Editing a nanobody against acyl-CoA-binding domain-containing protein 7

The starting design was a 116-residue nanobody (VHH), modelled against a mostly helical surface of acyl-CoA-binding domain-containing protein 7 (isoform X1, from Tetrapoda). Every structure and outcome here was computed, and no affinity was measured.

Target sequence: MSLEVDFKKAADDVRKLKSKPADDEMSEVYSLYKQSVVGDVNKADPGAADELAKNKWDAWNKKKIGMSKDDAMKAYIVKSKEMAAKYGVDS

Starting nanobody: QLQLVESGGGLVQAGGSLRLSCTASGSTISMGWFRQGPGKEREFVAYISFLFNVTYYADSVKGRFTISRDNAKNTLYLQMNSLKSEDTAVYYCAAEPLDDLDFGVWGKGTRVTVSS

This is the structural model for those sequences.
């Protein structure tokens, strides 16, 4: 199976988790997904006034250092499997 | 570039139902509905995150409105039940594109009028 196929399956599983993950887990999945699909963050730091955008930017910005898109896809797949084991996946 | 096209607005009597649609021309990580009533500021209505398929609602619509998505059609829906005159507004679809951090893309809106 190609990396892209495994990544798509992993994304499908994350959408089908039986319960809502913790906020830090959701932030990690968000950042890995952005790094996987887009690559390095290309938006300016939004500043503290918009807390949600700032949290998203910070998480994504941390991934650009030392993590290619392929590295991020592999990490996403691992994280998806961990979350599937923890929360269960709907069919 | 990502574009959003709303449809489904119209005139409906109080207590009635209406379903809004929003079709996105490209991939998004989340989408939501906002509305602006006469003489009012734009306000949040409902939101869905596509990463986790998690939904959020404004208190004023909770229990009456349901947000959902058809992934195959890249289309967002808002089912509005038990409509009230205060639901009269222009309803805007908004999306977080893959390469942005929040609702950076907006549709032109679709008008909903609830008559008593």
């Amino acid at each position: 199976m190609s990396l892209e196929v495994d990544f798509k399956k992993a994304a499908d599983d994350v959408r089908k988790l039986k319960s809502k993950p913790a906020d830090d887990e959701m932030s990690e999945v968000y950042s890995l997904y952005k790094q996987s699909v887009v690559g390095d963050v290309n938006k300016a730091d939004p500043g503290a006034a918009d807390e949600l955008a700032k949290n998203k930017w910070d998480a994504w910005n941390k991934k650009k250092i030392g993590m290619s898109k392929d590295d991020a896809m592999k990490a996403y797949i691992v994280k998806s499997k961990e979350m599937a084991a923890k929360y269960g996946v709907d069919s | 570039q990502l574009q959003l096209v709303e449809s489904g607005g119209g005139l409906v009597q109080a207590g009635g139902s209406l379903r809004l649609s929003c079709t996105a021309s490209g991939s998004t990580i989340s989408m939501g509905w906002f509305r602006q009533g006469p003489g009012k500021e734009r306000e949040f209505v409902a939101y869905i995150s596509f990463l986790f398929n998690v939904t959020y609602y404004a208190d004023s619509v909770k229990g009456r409105f349901t947000i959902s998505r058809d992934n195959a059609k890249n289309t967002l829906y808002l089912q509005m039940n038990s409509l009230k005159s205060e639901d009269t507004a222009v309803y805007y679809c908004a999306a977080e594109p893959l390469d942005d951090l929040d609702f950076g893309v907006w549709g032109k809106g679709t008008r909903v009028t609830v008559s008593s």

Numbering runs sequentially along each chain, without an antibody scheme, and all edits are to the binder. At the start, binder F52 sat among the target's hydrophobic V14, P21, M26 and V29, while binder I29 and L51 leaned on target Y30. Binder E96 hydrogen-bonded to that tyrosine and formed salt bridges with target K34 and K56. The backbone of the following loop also held K34, and binder L101 rested against target P46, K56, W57 and W60. This design was the first template, meaning the best design so far, on which each mutant was built.

The first mutant, F52L with L101W, was predicted to bind far worse. It could not be placed reliably on the target, so its contacts are unknown. Leucine may have filled the patch around target V14 and P21 less well, or tryptophan may have been too bulky beside target W57 and W60.

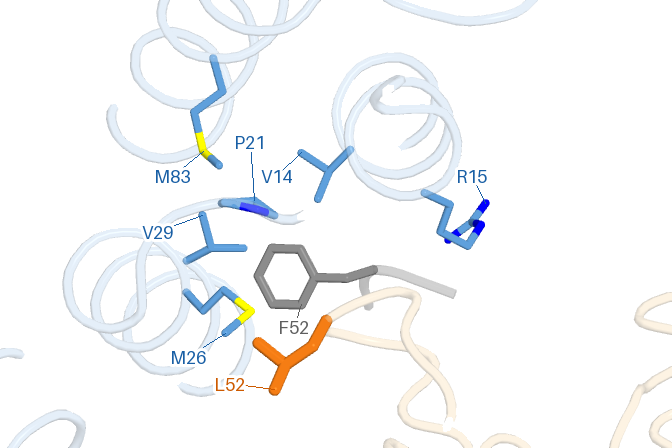
F52L near target V14, P21, M26 and V29, with the mutant laid onto the earlier pose, the old side chain in gray, the new one in orange and target residues in blue. Only one of the repeated predictions is pictured each time, with dashes for its possible hydrogen bonds; the text follows the consensus of the predictions, so the two can differ.

V54I with L101G scored above the starting design and became the template. Position 54 stayed against target K20. Glycine gave up the leucine's hydrophobic contacts but made a backbone hydrogen bond to target N42. Binder L51, L98 and F103 gained packing against target V29, Y33 and K56 respectively, and binder D102 was no longer near the like-charged target D50, though binder I29 lost target K34. A more flexible loop may have settled better, but the isoleucine could also have contributed.

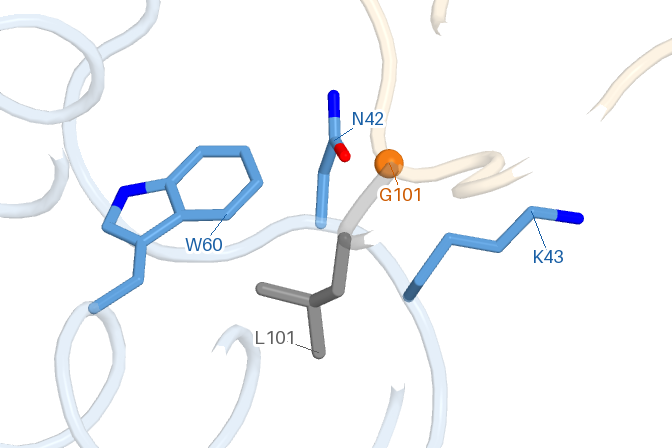
L101G near target N42, K43 and W60, with the old binder laid onto the new pose.

With L51A, D99F and G101L, predicted affinity was much lower, and no dependable binding mode emerged. L51 had lain against target V29, Y30 and Y33, a surface alanine is probably too short to cover. D99 had only grazed target V38. A largely exposed phenylalanine there, or the loss of glycine's flexibility at 101, could also have hurt.

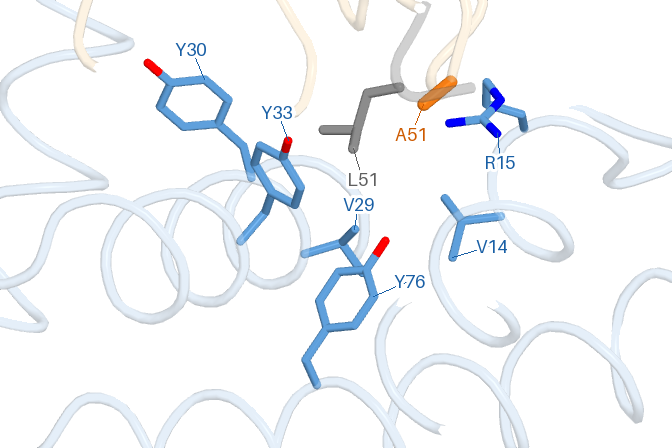
L51A beside target V29, Y30 and Y33.

L98E, D100S and F103L together strengthened the modelled interaction, and all three were carried forward. E98 lost the leucine's contact with target V37 but kept its packing against target Y33 and added a hydrogen bond to it. Glutamate suits a tyrosine in this way, offering methylenes to the ring and a carboxylate to the hydroxyl. S100 preserved the backbone bond to target K34. L103 stayed on target A53 and W57 while trading K56 for W60, and binder E96 now packed against K56.

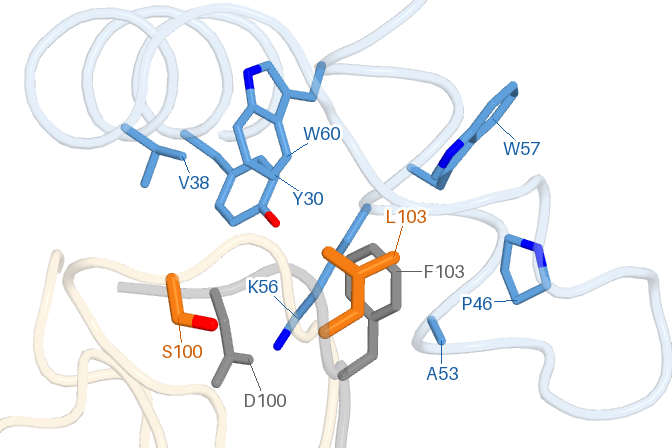
F103L and D100S with target V38, A53, K56, W57 and W60.

L51I with L103I was predicted to be neutral, so the template stayed. I51 still touched target Y30 and Y33 and added a hydrogen bond between its backbone and that of target R15. I103 picked up packing against target K56 as binder E96 lost it. Both sites seemed to tolerate a differently branched hydrophobic side chain of the same size.

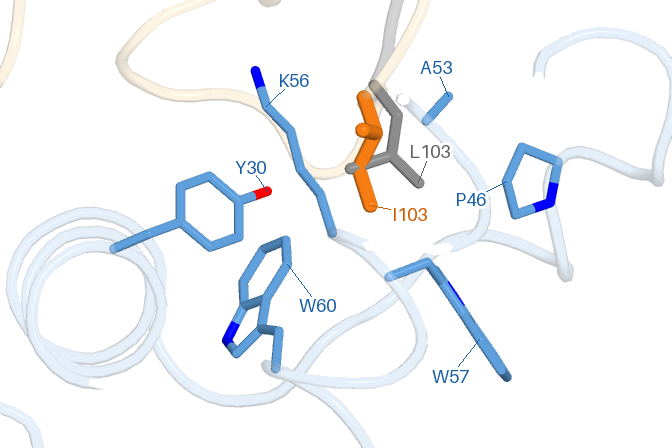
L103I among target A53, K56, W57 and W60.

F52Y with E98M scored far below the template, leaving no trustworthy complex to inspect. Tyrosine would bring a hydroxyl into the nonpolar patch at target V14, P21, M26 and V29, and methionine would be a poor replacement for the carboxylate bonded to target Y33. Either could explain the drop.

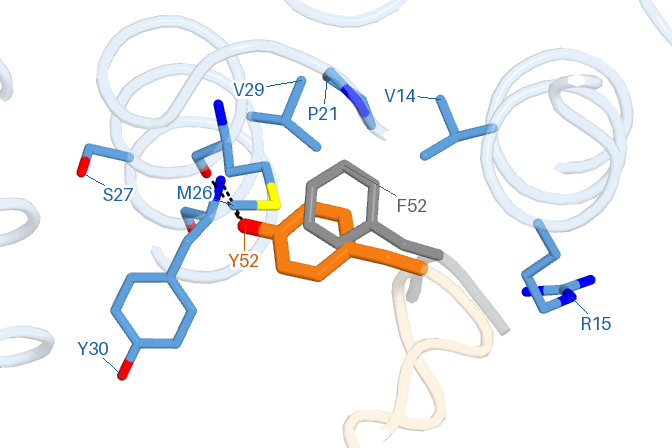
F52Y beside target V14, P21, M26 and V29.

I29P with D99M was predicted to be strongly deleterious, and the nanobody's placement became uncertain. I29 had rested on target Y30 and Y33, whereas D99 only brushed target V37 and V38. Proline restricts the backbone and removes its amide hydrogen, so a distorted loop is plausible, although the methionine cannot be cleared.

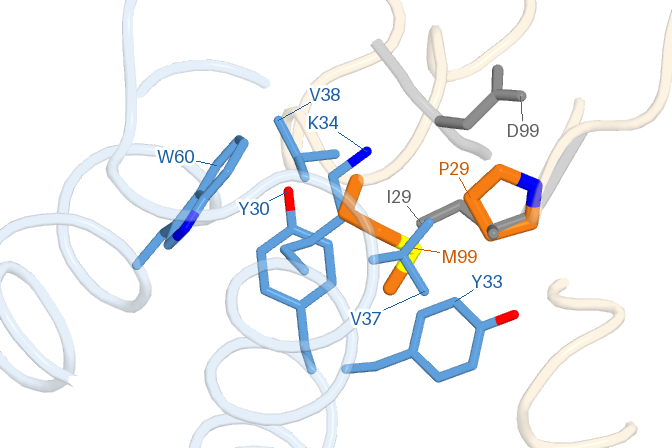
D99M and I29P near target Y30, Y33, V37 and V38, with the mutant laid onto the earlier pose.

The mutant carrying Y47T and G104D was predicted to bind better and became the new template. The contacts do not explain why. Y47 had only skimmed target K56, and T47 made no lasting contact. D104 sat near target D50, a normally unfavorable pairing of like charges, and binder E96 lost its packing against K56 while keeping the salt bridge.

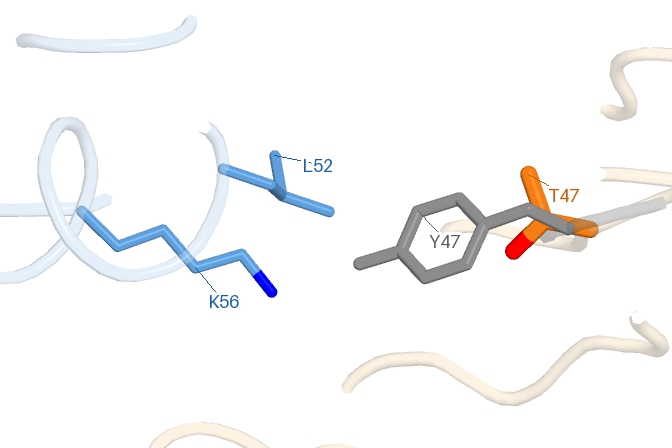
Y47T with target L52 and K56.

F52L with G101F lowered predicted affinity. L52 held on to target V14, M26 and V29 but no longer reached P21. F101 spread across target Y30, K43, A53, K56, W57 and W60, yet its neighbors' contacts shifted. Binder D102 switched its salt bridge from target K43 to K56 and came near target D50, binder L103 lost target A53, and binder Y56 lost target K20. The ring's extra packing apparently did not repay the losses elsewhere.

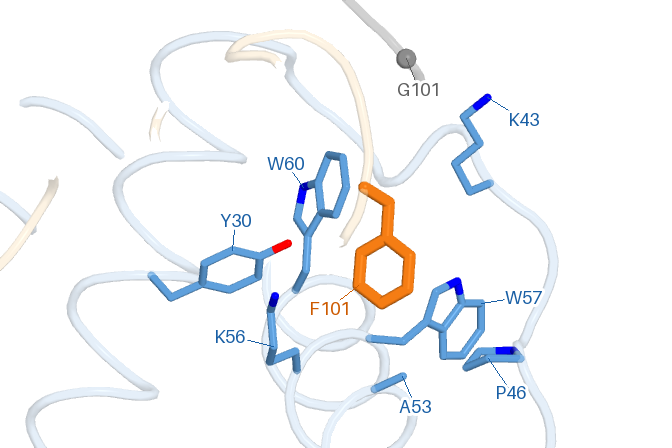
G101F among target Y30, K43, K56, W57 and W60, with the old binder laid onto the new pose.

S100D and L103F, both returns to starting residues, left predicted affinity about level and were not kept. Position 100 bonded to target K34 through its backbone, which either residue can supply. F103 retained target A53, W57 and W60 and exchanged P46 for K56, while binder G101 regained its bond to target N42. This hints that L98E mattered most in the earlier triple edit, although the template had since changed.

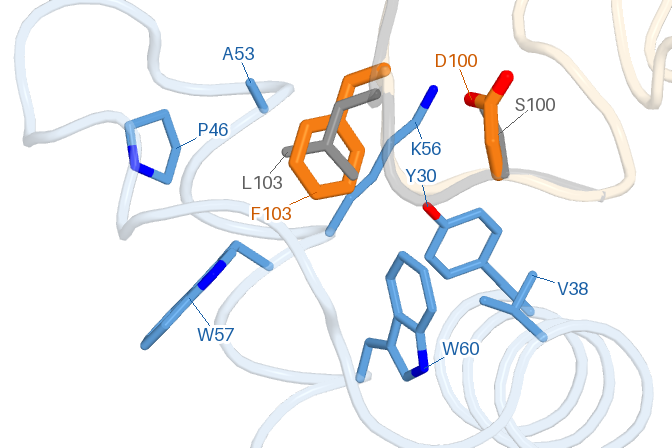
L103F and S100D with target V38, P46, A53, K56, W57 and W60.

N53Q with P97Y made the modelled interaction much weaker. N53 had packed against target R15, which glutamine hardly reached. Y97 kept the backbone bond to target K34 and gained nothing with its ring. Such small contact changes do not account for so large a drop, though proline may have been holding the loop in shape.

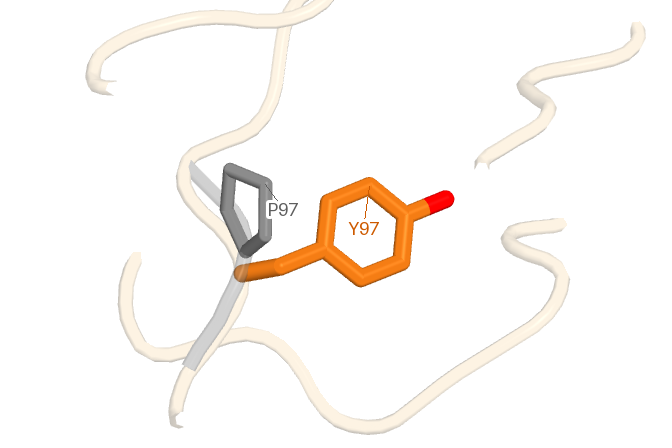
P97Y, with no target residue close enough to be drawn.

N53S with Y56G scored below the template. Serine replaced the packing against target R15 with a hydrogen bond to its backbone, while glycine lost the contact with target K20. An aromatic ring is a good partner for lysine's long aliphatic stem, so its removal may have outweighed the new bond.

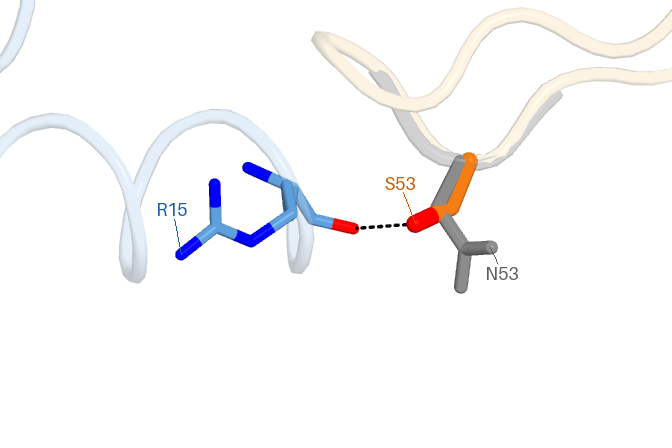
N53S beside target R15.

E98N with D99V was predicted to be deleterious. N98 still packed against and hydrogen-bonded to target Y33, but its backbone bond to target K34 was gone. V99 remained at the fringe of target V37 and V38, and binder D102 added packing against target K43. The lost bond may have mattered, as may the removal of two negative charges near a lysine-rich surface.

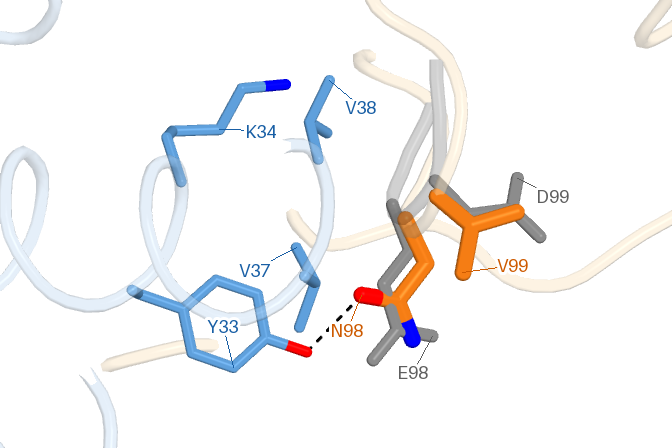
E98N and D99V with target Y33, K34, V37 and V38.

Combining F52L, N53G and E96Q gave a far lower predicted affinity and no credible docked arrangement. Glutamine can hydrogen-bond but cannot replace E96's salt bridges to target K34 and K56. That makes the lost charge a reasonable suspect, though the other edits also trimmed side chains that had touched target P21 and R15.

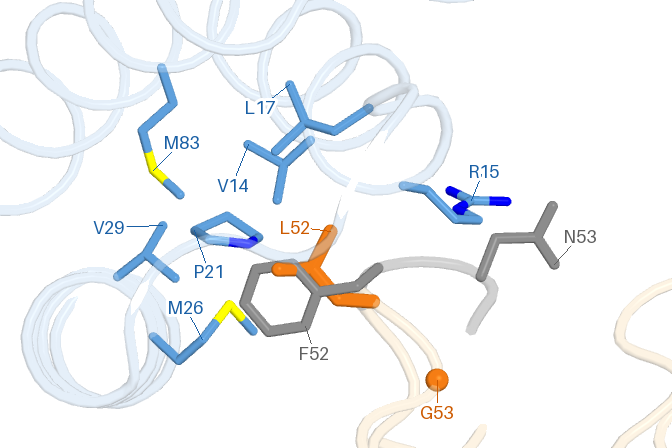
F52L and N53G near target V14, R15, P21, M26 and V29.

E98L with G101S was predicted to bind worse. Leucine stayed against target Y33 but lost both the hydrogen bond to it and the backbone bond to target K34. Serine gained a hydrogen bond to target N42, and binder L51 reached target V29, apparently without compensating. As with asparagine, replacing E98 coincided with a looser hold on K34.

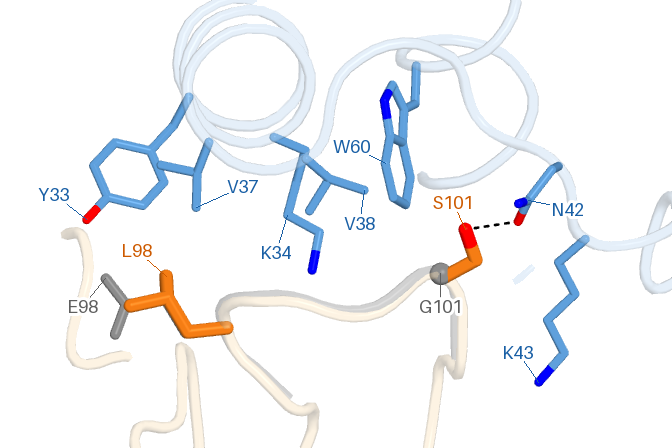
E98L and G101S with target Y33, K34, N42 and K43.

N53Y with D104Q scored far below the template. Tyrosine made only glancing contact with target R15, and Q104 had no consistent partner. Removing the like-charge pairing with target D50 might have been expected to help, so the contacts explain this poorly. Both mutants with a larger residue at 53 fell sharply, which may indicate limited room there, but each carried another edit.

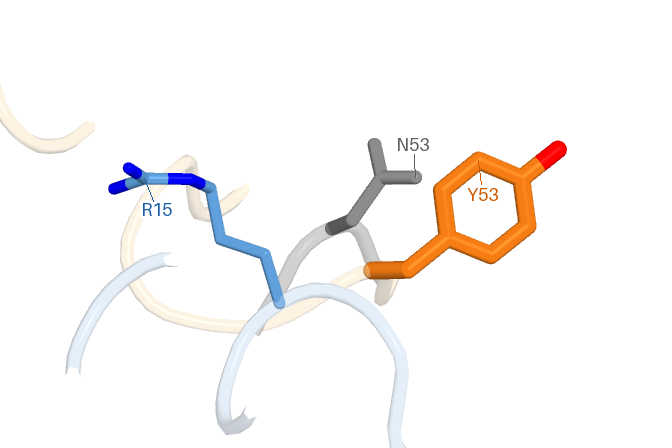
N53Y beside target R15.

The best design overall was the template established by Y47T and G104D, which also carried V54I, L98E, D100S, L101G and F103L. It was predicted to bind far better than the start, with moderate confidence in its modelled interface.

Final nanobody: QLQLVESGGGLVQAGGSLRLSCTASGSTISMGWFRQGPGKEREFVATISFLFNITYYADSVKGRFTISRDNAKNTLYLQMNSLKSEDTAVYYCAAEPEDSGDLDVWGKGTRVTVSS

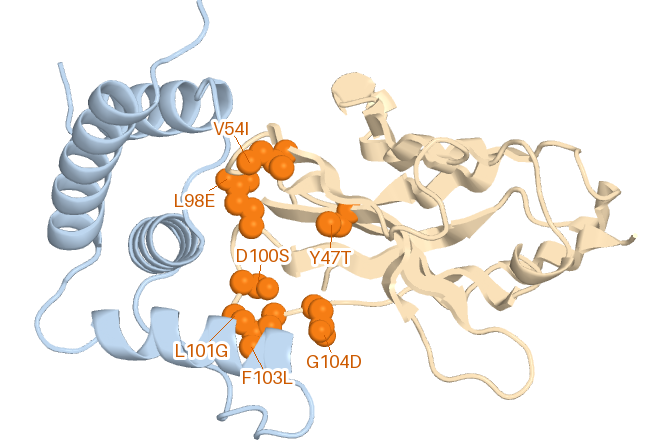
The whole final complex, with the target in pale blue, the binder in pale orange and side chains that differ from the start as orange spheres.

Because edits always came in groups, the preferences at single positions are inferences. The predictions favor phenylalanine at binder 52 for the target's V14, P21, M26 and V29 patch, and sizeable aliphatic residues at 29 and 51 against target Y30 and Y33. Binder 103 suits a hydrophobic side chain against target A53, W57 and W60, with leucine, isoleucine and phenylalanine all tolerated. Binder N53 covers target R15, while binder I54 and Y56 cover target K20.

On the polar side, the predictions favor an acidic loop facing the target's lysines. Binder E96 pairs with target K34 and K56, binder D102 with target K43, and binder E98 with the hydroxyl of target Y33, while the backbone at 97, 98 and 100 holds K34. Proline at 97 and glycine at 101 may support that shape, and T47 and D104 were favored together for unclear reasons. The predictions argue against replacing F52, neutralizing E96 or E98, cutting back L51 or Y56, putting proline at 29, enlarging 53 or 101, and adding hydrophobic bulk at 99.